# Minibinder replacements against a Chloroflexota hydrogenase maturation protease

Target, hydrogenase maturation protease: MTLPAPARDVLILGIGNPLMGDDGVGIRAAEALARSELPEGVTVQEAGLPGWGLPSWLEGRSRVILVDAVQMDAAPGAWKRFRFGDLRLALEDSSLSLHAPGLACGLALTEALNLLPEDLTLYGVQPAQIAAGEGLSAEVSACLPELVQTILSDL

Starting binder: LSPREAAAIIIAKVEDFIDEAEDEGFDIDNEDDVEDGAEQFREYFRTPEMRDFLTSNFGDEDEVEEYAKDEKDVFKLVVRLVREFRRRR

Predicted complex (target, then binder):
Amino acid sequence: MTLPAPARDVLILGIGNPLMGDDGVGIRAAEALARSELPEGVTVQEAGLPGWGLPSWLEGRSRVILVDAVQMDAAPGAWKRFRFGDLRLALEDSSLSLHAPGLACGLALTEALNLLPEDLTLYGVQPAQIAAGEGLSAEVSACLPELVQTILSDL
Amino acid sequence: LSPREAAAIIIAKVEDFIDEAEDEGFDIDNEDDVEDGAEQFREYFRTPEMRDFLTSNFGDEDEVEEYAKDEKDVFKLVVRLVREFRRRR
């Protein structure tokens, strides 16, 4: 008897600090995804603030989806999907800002080490507030059901 | 300092550390040596000299504490890169 090969090989990583208000949105999204019915071959994990450790999370993966807070001058709770090439250009020209600047360095390090997945995507959520304290703002909390369903439909 | 420049500096620091360790008997192909070297690299990055370097180039102390973690993982990945490069002719 042979084990079936997975139909998908997808890692979903929640990024952020749940003790810093809306900086927890990636973690809360990962928690919601983990409670969902996931296709075979999909793994959801909470990476926290990986920084230089990001290459170790991404190595060997064919498809990775990141979820994180992104400053993009949009209404709080708005969110957008970025493919890595567009994300890298936006970060280098400063038209976007990740709240966790270690993620940008981690992505650059992953690229320099030639460890990027073939398919790397970020779902970025515009925060209302990043400040000490647990819990998402009302605006950001309200985006989670649609965000989660969109991620599930993209699998 | 751009994310790409930061990544290049980090990789270069690991490569220099490996070269100096090899001068003192570090064997890049010995897994026990690699584990010991990874811990020594982590300690190196926490020295006052490296803390000054990091805060001058990457941000204040709080930012550096959030960026510069998992140094052992980066060390091991660069070791693997160096091994692969040396095996090619």

All structures and binding effects described here were computed, not measured.

## Around target Trp52 and the neighboring helices

The first candidate made the replacements Ile10→Glu/Ala68→Met in the starting binder, which served as the reference (the best design so far). Both original residues lay against target Trp52. The predicted effect was strongly negative, and no reliable binding pose emerged. A carboxylate beside the indole ring was probably costly, although the longer methionine could also have interfered.

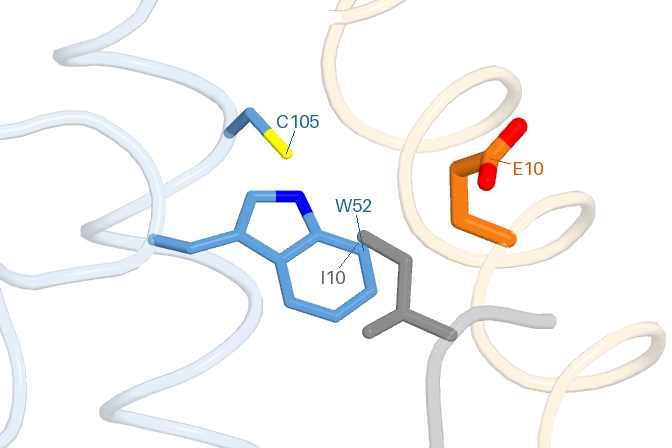
Ile10→Glu near target Trp52 and Cys105, with the old side chain gray, the new one orange and target residues blue. Each close-up shows one of several predicted models, with close polar atoms joined by dashes; the description keeps to bonds found in a majority of the models.

Next came Ala7→Ile/Phe45→Trp/Ala68→Trp/Leu77→Thr. Binder Ala7 had touched target Ala108 and Leu109, Phe45 and Ala68 had met target Trp52, and Leu77 had covered target Pro55, Leu113 and Leu115. This candidate underperformed badly in silico and could not be placed with confidence. Three larger side chains may have crowded the interface, while threonine offered less hydrophobic surface than leucine.

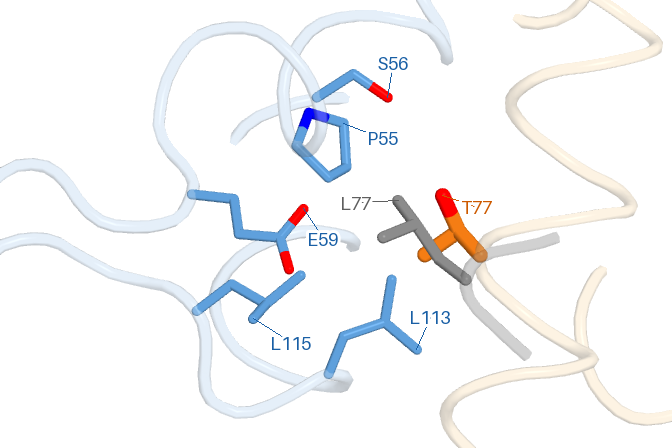
Leu77→Thr, laid onto the reference pose, with target Pro55, Ser56, Glu59, Leu113 and Leu115.

Arg4→Gly/Ile11→Val altered the binder's first helix. Arg4 had formed a salt bridge with target Glu92, despite lying near target Arg88, and Ile11 had rested on target Leu109, Ala112 and Leu113. The pair was predicted to be very harmful, leaving the pose uncertain. Glycine cannot form that bridge and tends to loosen helices, and valine has less reach; either could have mattered.

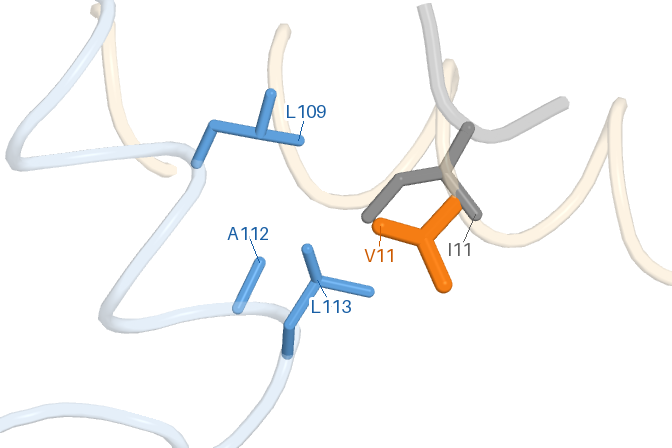
Ile11→Val beside target Leu109, Ala112 and Leu113.

In Glu66→Arg/Ala68→Pro, the binder's fourth helix changed at one residue that grazed target Leu49 and another that contacted target Trp52. The candidate underperformed in silico, with no dependable pose. Proline lacks the amide hydrogen needed for helical hydrogen bonding and may have distorted the backbone, though the charge reversal was not tested separately.

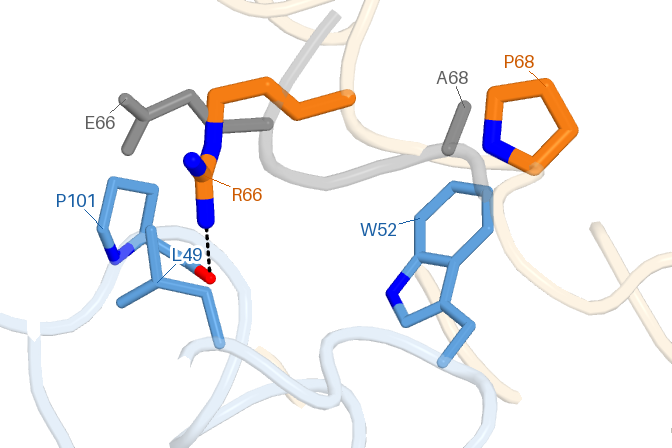
Glu66→Arg/Ala68→Pro with target Leu49, Trp52 and Pro101.

Pro3→Lys/Lys69→Met replaced a proline that sat on target Ala104 and a lysine that hydrogen-bonded to the backbone of target Leu49. The predicted effect was sharply negative, and the complex was poorly defined. Methionine cannot donate that hydrogen bond, and lysine may have suited the small nonpolar contact less well than proline.

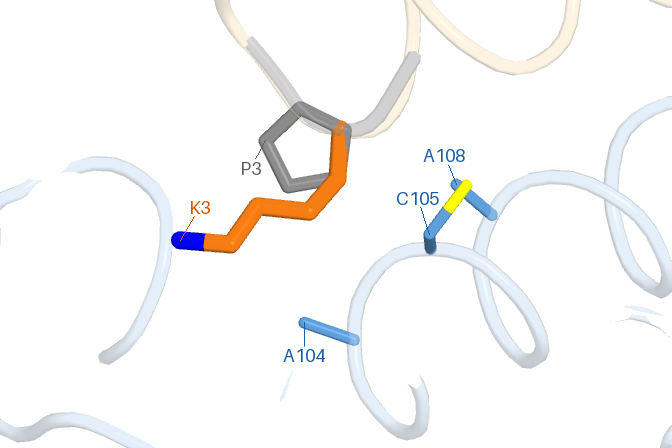
Pro3→Lys near target Ala104, Cys105 and Ala108.

## The fourth helix and target Pro55, Pro101 and Leu113

Tyr67→Phe/Leu77→Phe followed. Binder Tyr67 had touched target Pro101 and Gly102 and shared a backbone hydrogen bond with target Trp52, while Leu77 occupied the patch around target Pro55 and Leu113. This candidate outperformed the reference by a wide margin in silico and took its place.

Phe67 now lay against target Trp52, and Phe77 against target Pro55, Ser56 and Leu113. Binder Pro3 also reached target Cys105, and binder Leu81 reached target Leu113. Losing the hydroxyl may have let ring 67 settle in nonpolar surroundings, and the broad ring at 77 may have filled its patch better. Neither replacement could be credited alone.

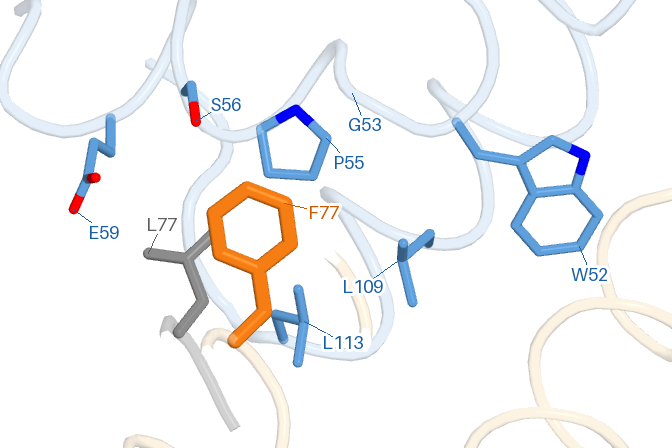
Leu77→Phe among target Trp52, Gly53, Pro55, Ser56, Glu59, Leu109 and Leu113.

The next candidate carried Ile10→Gln/Glu63→Asp/Lys72→Gln/Phe77→Gly. In the new reference, binder Ile10 touched target Trp52, Glu63 hydrogen-bonded to that tryptophan, Lys72 had no persistent contact, and Phe77 covered the patch just described. The set was predicted to be severely harmful and gave no credible pose. Deleting the ring at 77 and making position 10 polar probably weakened two hydrophobic contacts at once.

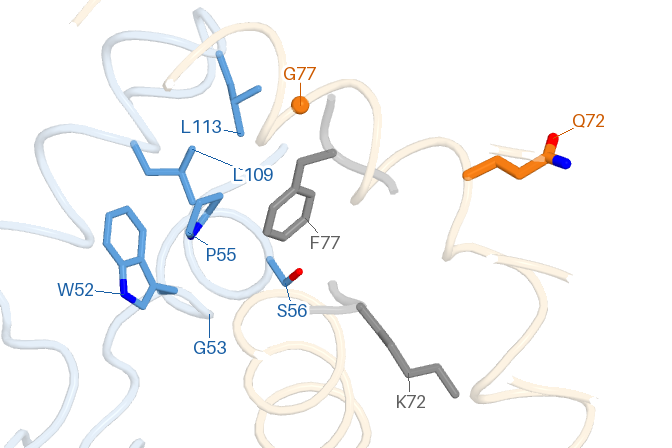
Phe77→Gly/Lys72→Gln with target Trp52, Gly53, Pro55, Ser56, Leu109 and Leu113.

Ala7→Val/Glu63→Asp/Glu66→Asp/Leu81→Met involved binder residues that met, respectively, target Ala108 and Leu109, Trp52, Pro101, and Leu113. Together they were predicted to be harmless but brought no clear gain, so the reference stayed.

Val7 added contacts with target Trp52 and Cys105, and binder Val74 gained one with Trp52. Asp63 lost the hydrogen bond and only brushed target Pro101, while Asp66 and Met81 kept their predecessors' partners. Gains and losses may have canceled. Glu63→Asp now looked an unlikely explanation for the preceding result.

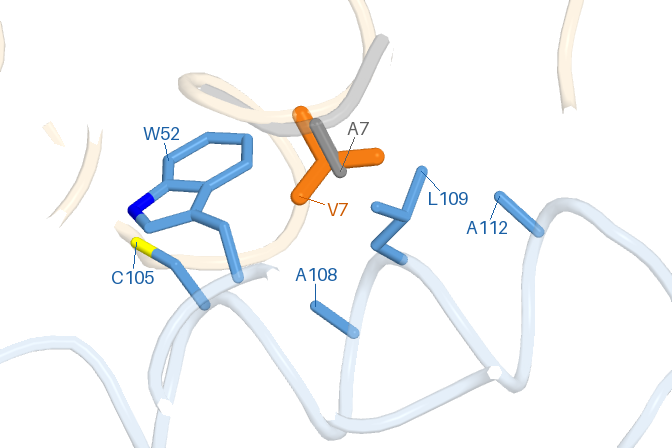
Ala7→Val with target Trp52, Cys105, Ala108, Leu109 and Ala112.

## Both helices along the hydrophobic surface

Ala6→Leu/Asp36→Glu paired a binder position touching target Trp52 with one that made no lasting target contact. The predicted effect was positive, and this candidate became the reference.

Leu6 only skimmed target Trp52 and Cys105, and Glu36 remained unengaged. Elsewhere, binder Val74 gained contact with target Trp52 and binder Phe77 with target Leu109. The binder may have seated a little differently, but the replaced residues' own contacts did not explain the gain.

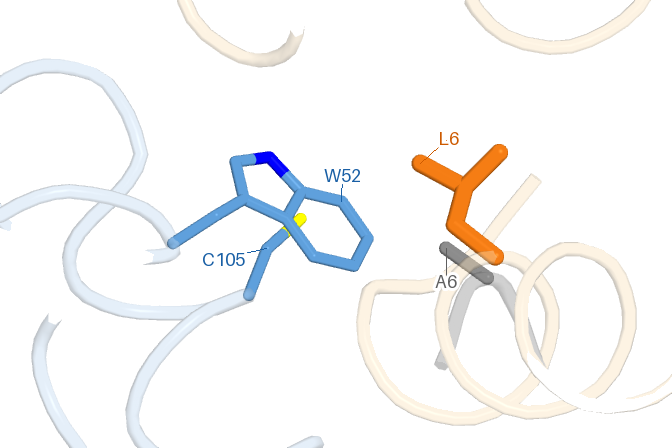
Ala6→Leu beside target Trp52 and Cys105.

With Asp70→Glu/Phe77→Glu, two closely engaged binder residues changed. Asp70 had pressed against target Trp52 and Gly53 and hydrogen-bonded to their backbone; Phe77 had spanned target Gly53, Pro55, Ser56, Leu109 and Leu113. The candidate underperformed heavily in silico, and its placement was unreliable. Glu77 would put a charge on a largely nonpolar patch near target Glu59, and the extra methylene at 70 may have misaligned the hydrogen bonds.

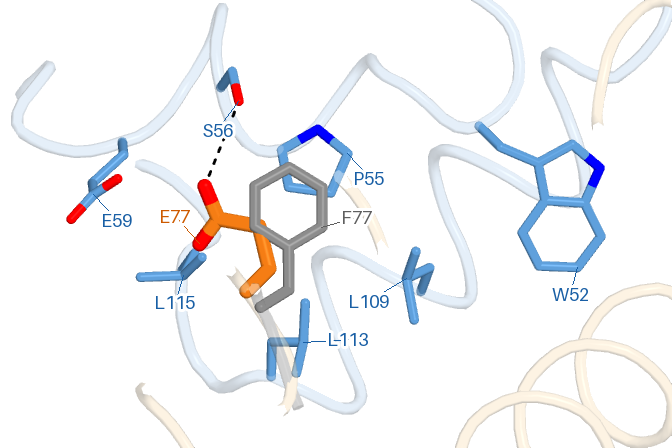
Phe77→Glu with target Trp52, Pro55, Ser56, Glu59, Leu109, Leu113 and Leu115.

Ile10→Gln/Glu71→Ser again changed the isoleucine on target Trp52, along with a glutamate that by then had no stable target contact. The combination was predicted to be very harmful, with no well-defined complex. The polar amide at 10 was the likelier cause, since only that position had been engaging the target.

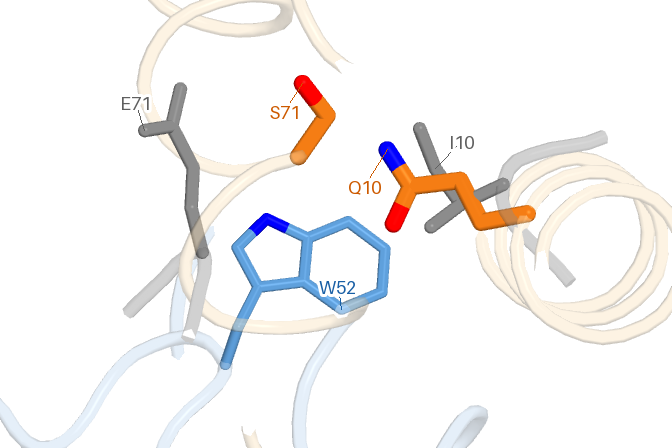
Ile10→Gln/Glu71→Ser with target Trp52.

Val74→Ala/Val78→Leu shortened a binder residue contacting target Trp52 and Leu109 and lengthened one that just reached target Leu113. Its predicted effect was strongly negative, and no pose could be trusted. Alanine may have left a gap between the tryptophan and leucine that added bulk a helical turn away could not fill.

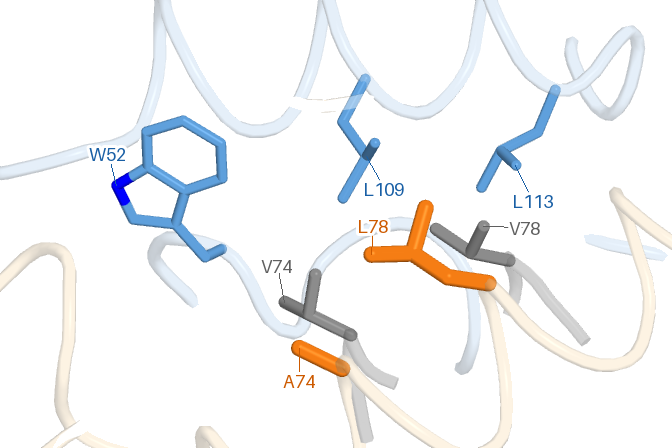
Val74→Ala/Val78→Leu, laid onto the reference pose, with target Trp52, Leu109 and Leu113.

Another candidate, Ile10→Gln/Phe85→Tyr, combined the Trp52-facing position with a binder phenylalanine that had no regular target contact. It underperformed greatly in silico, again without a convincing pose. Every polar replacement at 10 had accompanied a large predicted loss, which suggested a need for hydrophobic contact there, although none was tested alone.

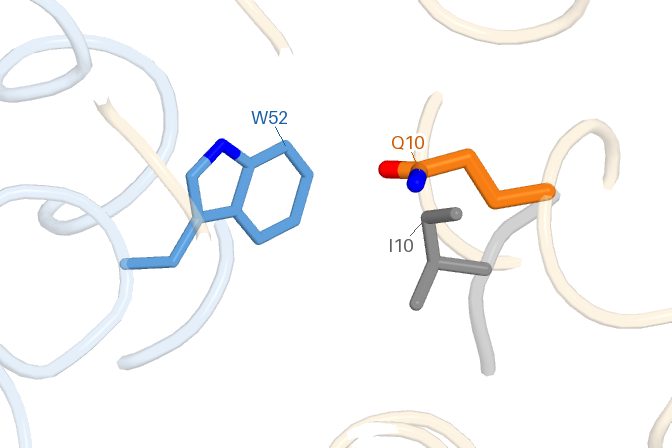
Ile10→Gln, laid onto the reference pose, beside target Trp52.

In Ala7→Met/Arg80→Leu, the binder's alanine had fitted against target Ala108 and Leu109, and its arginine had formed a salt bridge with target Glu59. The pair was predicted to be highly harmful and left the binding geometry unresolved. Methionine may have been too long for a site that had accepted valine, and leucine could not pair with the glutamate.

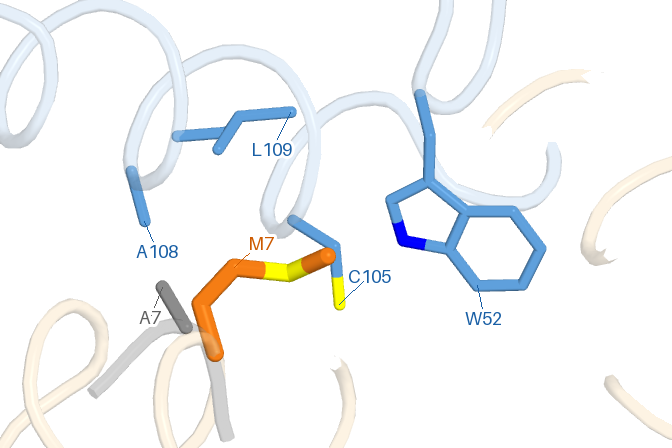
Ala7→Met among target Trp52, Cys105, Ala108 and Leu109.

Lys13→Leu/Glu66→Ala/Glu71→Ser/Val78→Leu changed two binder residues without steady target contacts, Lys13 and Glu71, plus Glu66 on target Pro101 and Val78 at the edge of target Leu113. The set was predicted to be helpful and was carried forward.

Leu78 now rested properly on target Leu113, which binder Ile11 also reached. Ala66 kept its contact with target Pro101, joined by binder Asp62 and Glu63, while Leu13 and Ser71 stayed unengaged. Binder Asp70 lost its contacts with target Gly53, and binder Phe77 lost target Leu109. Better packing around Leu113 and Pro101 may have outweighed these losses. Because Ser71 and Leu78 were tolerated here, their earlier partners, Gln10 and Ala74, more likely caused those earlier setbacks.

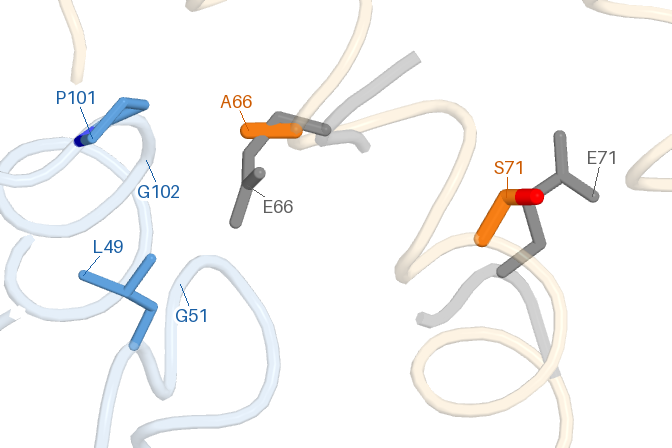
Glu66→Ala/Glu71→Ser with target Leu49, Gly51, Pro101 and Gly102.

## The resulting complex

That last candidate was the best overall: LSPRELAAIIIALVEDFIDEAEDEGFDIDNEDDVEEGAEQFREYFRTPEMRDFLTSNFGDEDEVEAFAKDSKDVFKFLVRLVREFRRRR

It carried Ala6→Leu/Lys13→Leu/Asp36→Glu/Glu66→Ala/Tyr67→Phe/Glu71→Ser/Leu77→Phe/Val78→Leu and far outperformed the starting binder in silico, with a confidently modelled interface.

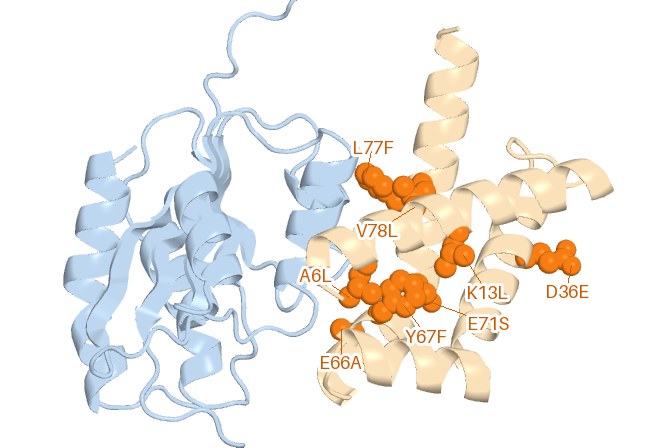
The final complex, with the target pale blue, the binder pale orange and side chains that differ from the start as orange spheres.

## What this target wants from a binder

The predictions favored a hydrophobic enclosure for target Trp52, supplied by binder Leu6, Ile10, Phe58, Phe67 and Val74, with Asp70 hydrogen-bonding to the tryptophan's backbone. They also favored phenylalanine at binder position 77, over target Pro55 and Leu113, and aliphatic residues at 11, 78 and 81 around that leucine. Alanine or valine suited binder position 7, facing target Ala108 and Leu109. At the margins, the best design kept Pro3 on target Ala104 and Cys105, Ala66 on target Pro101, and Arg80 paired with target Glu59.

The computed results argued against polar residues at binder position 10, small or charged ones at 77, shortening 74, a long side chain at 7, and proline or bulky residues at 68. Since every candidate combined replacements, these single-position preferences remain inferences.